The starting design is an antibody Fv set against a YcfA family protein from Halobacteria. Its structures, and every change in binding described here, come from computation and have not been measured in the lab.

Target: MAKGTFSGKEIVKVMVNSGIYEWDRTNGDHAILRWEPPADHDSDARTVPVPLHDEVNMGTLRSIAEQAGAKDFDEFCAWIKRNR

Starting design: VH: QVQLVQSGAEVKKPGSSVKVSCKASGGTFGRSYVSWVRQAPGQGLEWMGRINFYTGRTNYAQKFQGRVTITADESTSTAYMELSSLRSEDTAVYYCASNEQNEDLFPGTLSIWGQGTMVTVSS VL: DIQMTQSPSSLSASVGDRVTITCRASQGILFLLAWYQQKPGKAPKLLIYDASSLYTGVPSRFSGSGSGTDFTFTISSLQPEDIATYYCQQGSGRRYTFGGGTKVEIK

The two are predicted to dock like this:
């Protein structure tokens, strides 16, 4: 897969415009995104901090994908790229 | 372009409730949030709450928590705001506001507005 | 809820003047700030989003700047049609907040 670079703004916009994640609050230079499971679901809620840097490094991007519950990092990146 | 069309003016007695509608015309709300904003005569804008049209989740300003209920009907592309226990200071124009997903805006940016609904609370 | 302190509450200026309006947030909101224009009897209109981005169709004499807690809205050369009330609004998180508004008049 070709390496992509994403800004924090791009990542947050794709995630919140999916309608699944909500911007819960701001913490410093981070957007704190939240996914709430349906009431009858036995999954825990997810909290995903995303730094609003112009270029999010690869390690941070992997952490975002993991916290967002992505099972495949390359698919997560492709999803961001398709919707940015 | 989507237009937001609101229900007509209402005159209400103190202690009653009012329910205002906001229909998306020329499109749908999709996965957008719909906000409700009011403005008393001669006063500023006051955000009341929002609903995520996709999940149905709501968030309310602290001032209105417990008195306001915002709902959505996806099948008719209509959002509703109900304000209970009305008092004379609730006399205001009530707006719905949103944005379109194709505008590439964050949810909190309100690019499209309904025409407003005047609610008068008097004895 | 995040408080938005907008100033001044009103101002009077001549055609061609530079007009500046400020907003301060009670806590950091990054760039999630919008500016609206409202004329009497009309719904508000979006002018500036994301602190500094000009909305489609808005004249270039309108601009915004700032991030974090301190934001500025500027009309570079006031025109007669700019008589209106202007509002800032933070759109971060789950609950939004408007500033108190600034009524702009021509003297």
């Amino acid at each position: 897969m070709a390496k992509g670079t994403f800004s924090g703004k791009e990542i947050v916009k794709v995630m919140v415009n999916s309608g699944i994640y909500e911007w819960d609050r701001t913490n410093g230079d981070h957007a704190i995104l939240r996914w709430e499971p349906p009431a009858d679901h036995d999954s825990d809620a997810r909290t995903v901090p995303v730094p609003l840097h112009d270029e999010v490094n690869m390690g941070t991007l992997r952490s975002i994908a993991e916290q967002a519950g992505a099972k495949d990092f390359d698919e997560f990146c492709a999803w961001i790229k398709r919707n940015r | 372009q989507v237009q937001l069309v609101q229900s007509g003016a209402e005159v209400k007695k103190p202690g009653s409730s009012v329910k205002v509608s906001c229909k998306a015309s020329g499109g749908t709300f999709g996965r957008s949030y719909v906000s409700w904003v009011r403005q008393a005569p001669g006063q500023g804008l006051e955000w009341m709450g929002r609903i995520n049209f996709y999940t149905g989740r709501t968030n309310y300003a602290q001032k209105f928590q417990g008195r306001v209920t915002i709902t959505a009907d996806e099948s008719t592309s209509t959002a509703y705001m109900e304000l209970s226990s009305l008092r004379s200071e609730d006399t205001a124009v009530y707006y719905c506001a949103s944005n379109e997903q194709n505008e590439d805006l964050f949810p909190g940016t309100l690019s499209i507005w309904g025409q407003g609904t005047m609610v008068t609370v008097s004895s | 809820d995040i408080q938005m302190t907008q100033s001044p509450s009103s101002l009077s200026a001549s055609v061609g003047d530079r007009v500046t309006i400020t907003c301060r947030a009670s806590q950091g909101i990054l760039f999630l700030l919008a500016w609206y224009q409202q004329k009497p009897g009309k719904a508000p209109k979006l002018l500036i989003y994301d602190a500094s981005s000009l909305y489609t169709g808005v004249p270039s004499r309108f601009s915004g700047s700032g991030s974090g807690t301190d934001f500025t809205f500027t009309i570079s050369s006031l025109q007669p049609e700019d008589i209106a009330t202007y509002y800032c609004q933070q759109g971060s998180g789950r609950r939004y907040t408007f500033g108190g508004g600034t009524k702009v008049e021509i003297k």

Numbering runs sequentially along each chain. Binder residues are marked HC (heavy chain) or LC (light chain), and unmarked residues belong to the target.

In the starting model, HC F106 and HC P107 of CDR-H3 lie against the target helix carrying K9, V12, K13 and V16. On the neighboring strand, W23 meets HC F106, LC L30 and LC L32. Salt bridges join HC R50 to E22, HC D104 to K13, LC D50 to K9 and LC R94 to D24. This design is the first baseline.

## Variant 1: LC 32

The predicted outcome of LC L32->K is a large loss of binding. This CDR-L1 leucine rests on W23, and with lysine the model finds no reliable way to seat the binder. Burying a charge against the tryptophan is probably costly.

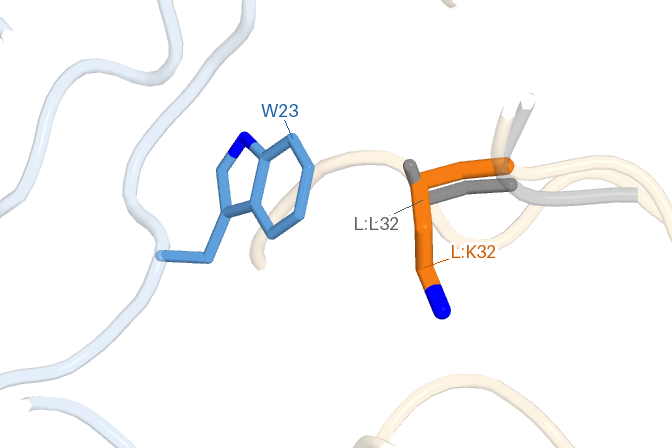
LC L32->K beside W23, with the old side chain in gray, the new one in orange and target residues in blue. Dashes in these pictures mark polar contacts in a single prediction; the text counts only contacts that most of the models share.

## Variant 2: LC 30

With LC L30->A, the binder's modelled hold tightens. The CDR-L1 leucine spreads across W23, T26, D29 and L52, while alanine touches only W23. LC F31 now reaches W23 and LC R94 pairs with E22, though some heavy-chain contacts drop away. A smaller side chain may let the loop settle better. This becomes the baseline.

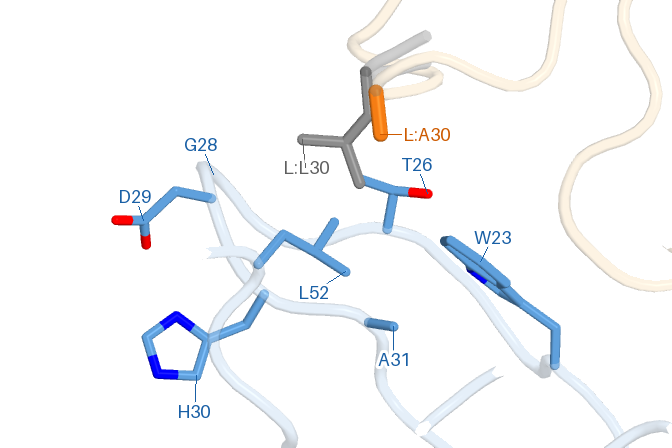
LC L30->A among W23, T26, D29, L52 and nearby target residues.

## Variant 3: LC 29

Next comes LC I29->F, and predicted affinity worsens. Both side chains only graze T26 from CDR-L1, so the contacts don't explain the drop.

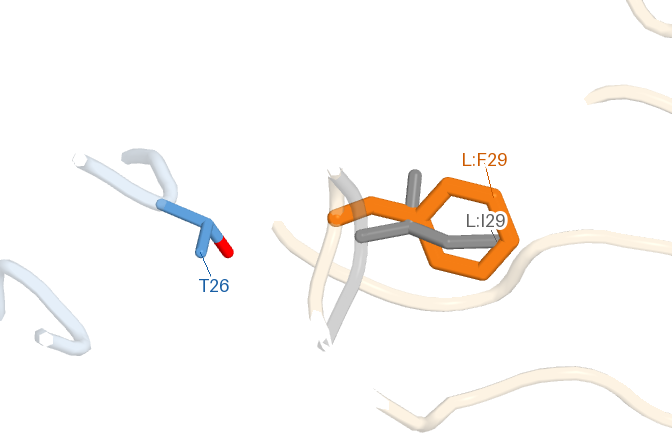
LC I29->F near T26.

## Variant 4: LC 93

If LC G93->R is made, binding is likely to be much poorer. The CDR-L3 glycine skims W23, D24 and R25, and arginine leaves no dependable model of the complex. There may be too little room for a long, charged side chain.

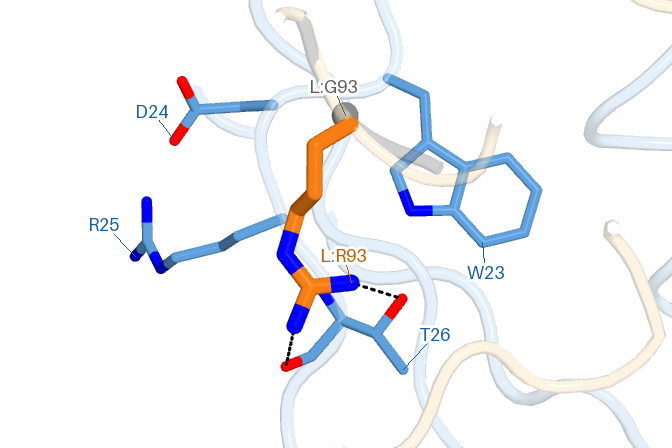
LC G93->R alongside W23, D24, R25 and T26.

## Variant 5: HC 106

With HC F106->I, the modelled complex seems more loosely bound. Phenylalanine covers K9, V12, K13 and W23, whereas isoleucine reaches only K13, and LC A30 also leaves W23. The ring apparently spans helix and strand better than the shorter, branched side chain.

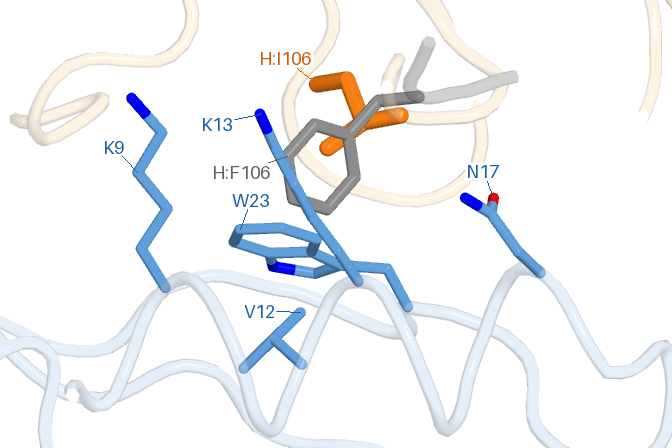
HC F106->I with K9, V12, K13, N17 and W23.

## Variant 6: HC 105 and LC 28

After HC L105->E + LC G28->L, the binder is predicted to bind more loosely. HC 105 in CDR-H3 keeps its backbone hydrogen bond to N17. The new CDR-L1 leucine leans on the target's G28, where the glycine only brushed T26, and LC F31 loses L52. Either mutation could be responsible.

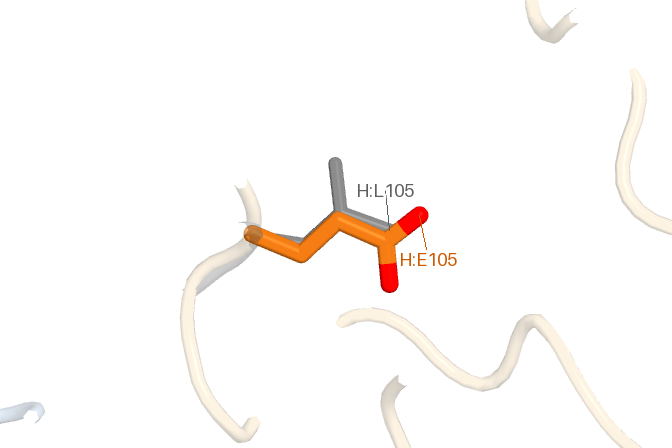
HC L105->E, with no target residue close enough to draw.

## Variant 7: HC 33 and HC 106

The computed outcome of HC Y33->R + HC F106->I is a gain in binding. In CDR-H1, tyrosine offers a hydrogen bond to E22. Arginine forms a salt bridge with it, lies against V16 and hydrogen-bonds to the backbone of V16 and Y21. HC N52 also picks up hydrogen bonds to E22 and the G19 backbone.

HC I106 touches K13 and W23, still less than the phenylalanine covered. Since that mutation alone hurt the same baseline, the gain probably comes from arginine, whose positive tip suits both an acid and backbone carbonyls. Both mutations enter the baseline.

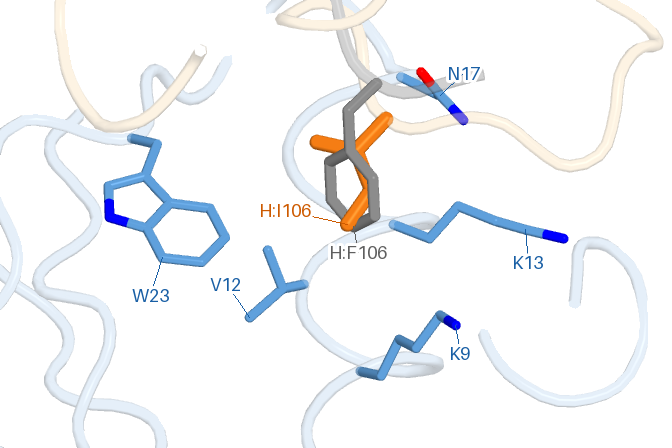
HC F106->I with K9, V12, K13, N17 and W23.

## Variant 8: LC 93

With LC G93->R on the updated baseline, the predicted hold loosens. Arginine only skims the stretch from W23 to T26, while neighboring LC R94 loses its packing on D24 and the salt bridge it has by now formed with E36. The extra bulk may displace that neighbor.

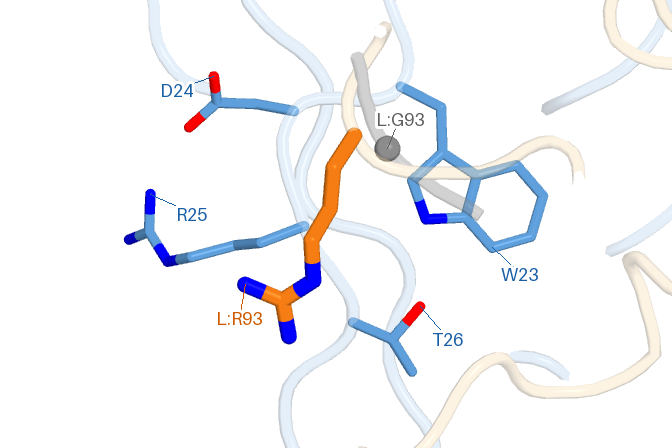
LC G93->R alongside W23, D24, R25 and T26.

## Variant 9: LC 29

The mutation here is LC I29->P, and predicted affinity is maintained. Proline grazes T26 just as isoleucine does. LC D50 gains a salt bridge to K13 and HC Y54 slips off I20, among other shifts with little net effect. The baseline keeps isoleucine.

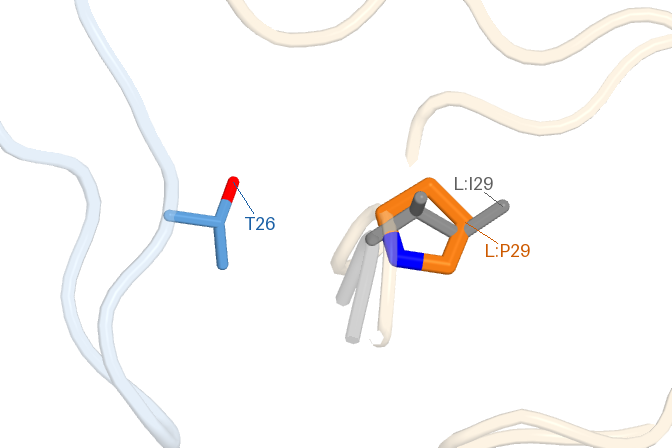
LC I29->P near T26.

## Variant 10: LC 50

If LC D50->L is made, binding is expected to be poorer. The CDR-L2 aspartate sits against K9 and forms a salt bridge with it. Leucine makes no lasting contact, and LC F31 loses W23. The lysine seems to need an acidic partner.

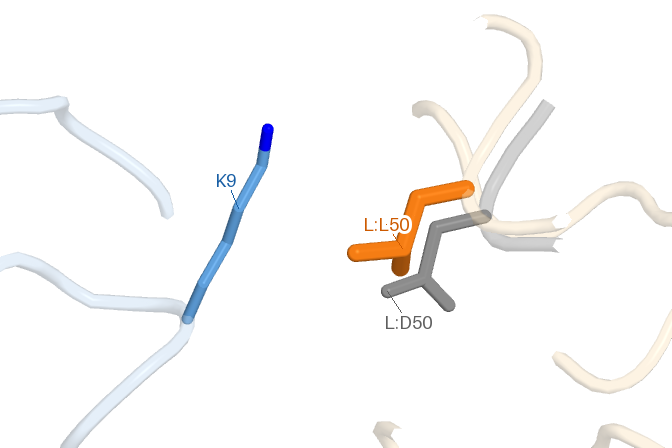
LC D50->L near K9.

## Variant 11: LC 31

With LC F31->L, the computed complex seems more loosely bound. This CDR-L1 phenylalanine touches K9, W23 and L52, but leucine keeps only K9. CDR-H3 contacts also rearrange, with HC L105 losing its bond to N17. Covering this patch probably takes a broad ring.

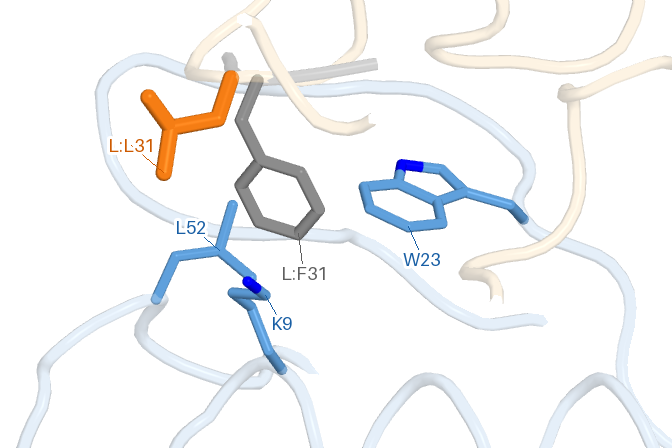
HC and target interface aside, this close-up shows LC F31->L with K9, W23 and L52.

## Variant 12: LC 29

After LC I29->W, the binder is predicted to bind far more loosely. Where isoleucine brushed T26, tryptophan presses on the target's G28, and across the interface HC R50 loses its salt bridge to E22. With proline tolerated and phenylalanine harmful, the likely problem is aromatic bulk shifting the binder's seat.

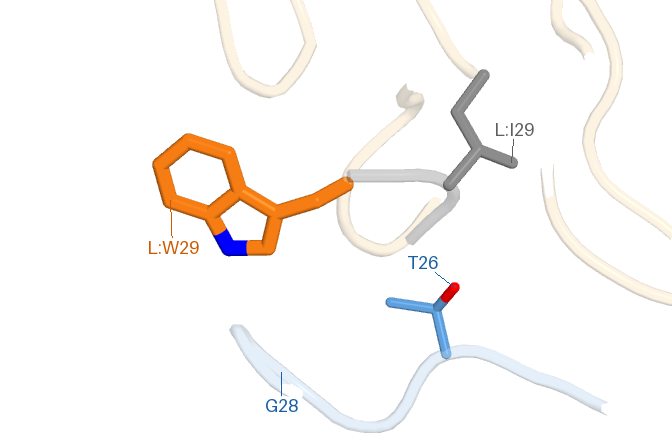
LC I29->W near the target's T26 and G28.

## Variant 13: HC 107

The modelled outcome of HC P107->A is a gain in binding. Proline rests on V16, while alanine hydrogen-bonds to N17 through its backbone. HC I106 moves onto V16, and LC A30 and LC S92 meet W23. Removing proline frees a backbone NH and may let CDR-H3 fit the helix more closely. This becomes the baseline.

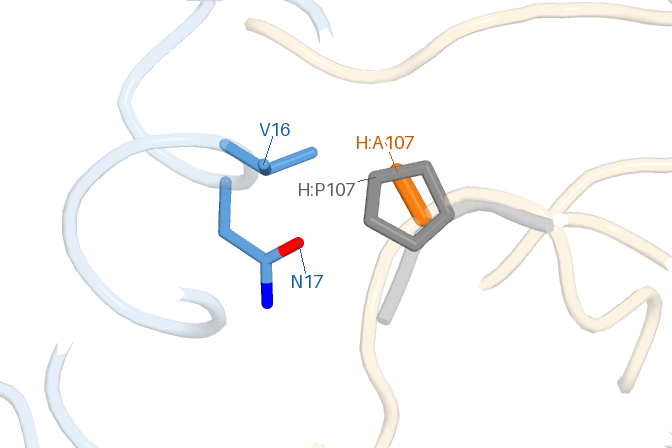
HC P107->A beside V16 and N17.

## Variant 14: HC 33 and LC 94

With HC R33->Y + LC R94->A, the predicted hold loosens sharply. Tyrosine still hydrogen-bonds to E22, but the salt bridge and the bonds to the V16 and Y21 backbone are gone. Alanine in CDR-L3 gives up the salt bridges to D24 and E36, and HC R57 turns from the E36 and P37 backbone toward E22. Removing positive charge from this acidic surface is a plausible cause, though each mutation's share is unknown.

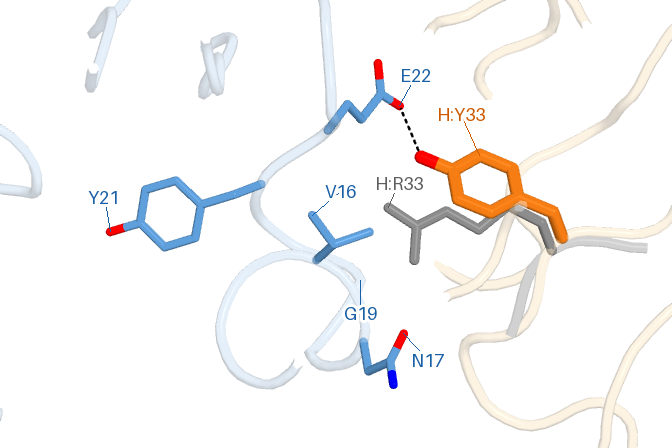
HC R33->Y with V16, N17, G19, Y21 and E22.

## Variant 15: LC 93

For LC G93->A, computed affinity is maintained. The glycine by now makes a backbone-to-backbone hydrogen bond with W23. Alanine loses it, but LC S92 gains hydrogen bonds to W23 and T26, which may compensate. A methyl group seems to fit where arginine does not. The baseline keeps glycine.

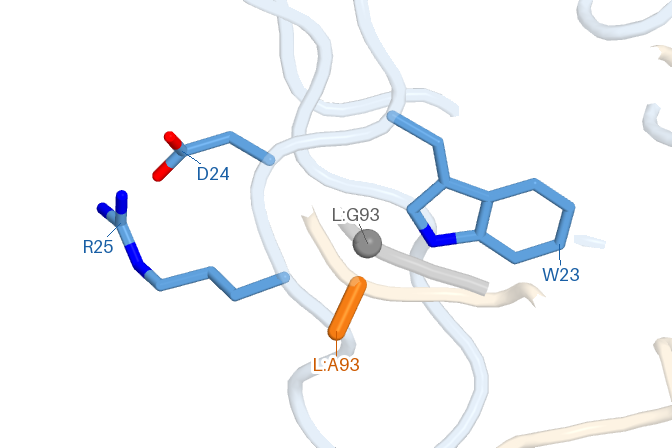
LC G93->A alongside W23, D24 and R25.

## What the target wants

The best design is variant 13, which carries LC L30->A + HC Y33->R + HC F106->I + HC P107->A. It is predicted to bind far better than the start, with a confidently modelled interface.

Final design: VH: QVQLVQSGAEVKKPGSSVKVSCKASGGTFGRSRVSWVRQAPGQGLEWMGRINFYTGRTNYAQKFQGRVTITADESTSTAYMELSSLRSEDTAVYYCASNEQNEDLIAGTLSIWGQGTMVTVSS VL: DIQMTQSPSSLSASVGDRVTITCRASQGIAFLLAWYQQKPGKAPKLLIYDASSLYTGVPSRFSGSGSGTDFTFTISSLQPEDIATYYCQQGSGRRYTFGGGTKVEIK

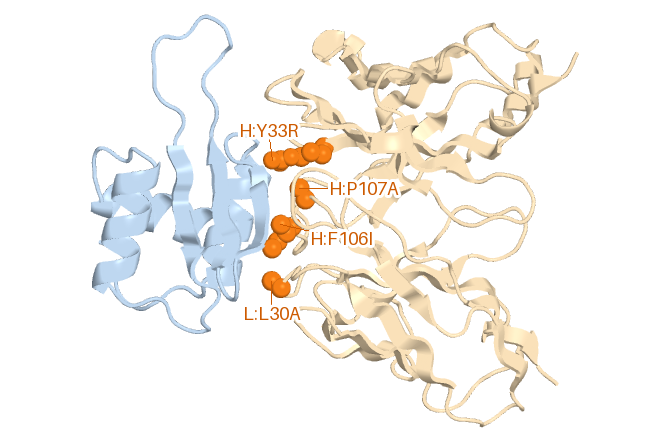
The final complex, with the target in pale blue, the binder in pale orange and side chains that differ from the start as orange spheres.

The predictions favor matching charges. Arginine at HC 33 has the clearest support, engaging E22 and the nearby backbone. HC R50, HC R57 and LC R94 also meet the acidic patch of E22, D24 and E36, though none is tested alone. Opposite K9, LC 50 is best kept acidic.

Around W23, they favor a hydrophobic leucine at LC 32, an aromatic ring at LC 31 and a small alanine at LC 30. Along the helix, alanine at HC 107 lets the backbone reach N17, while HC 106 supplies hydrophobic packing. Isoleucine is carried there without being shown to beat phenylalanine.

They disfavor lysine at LC 32, aromatic bulk at LC 29 and arginine at LC 93, where a side chain as small as glycine's or alanine's suits the close approach to the target's strand.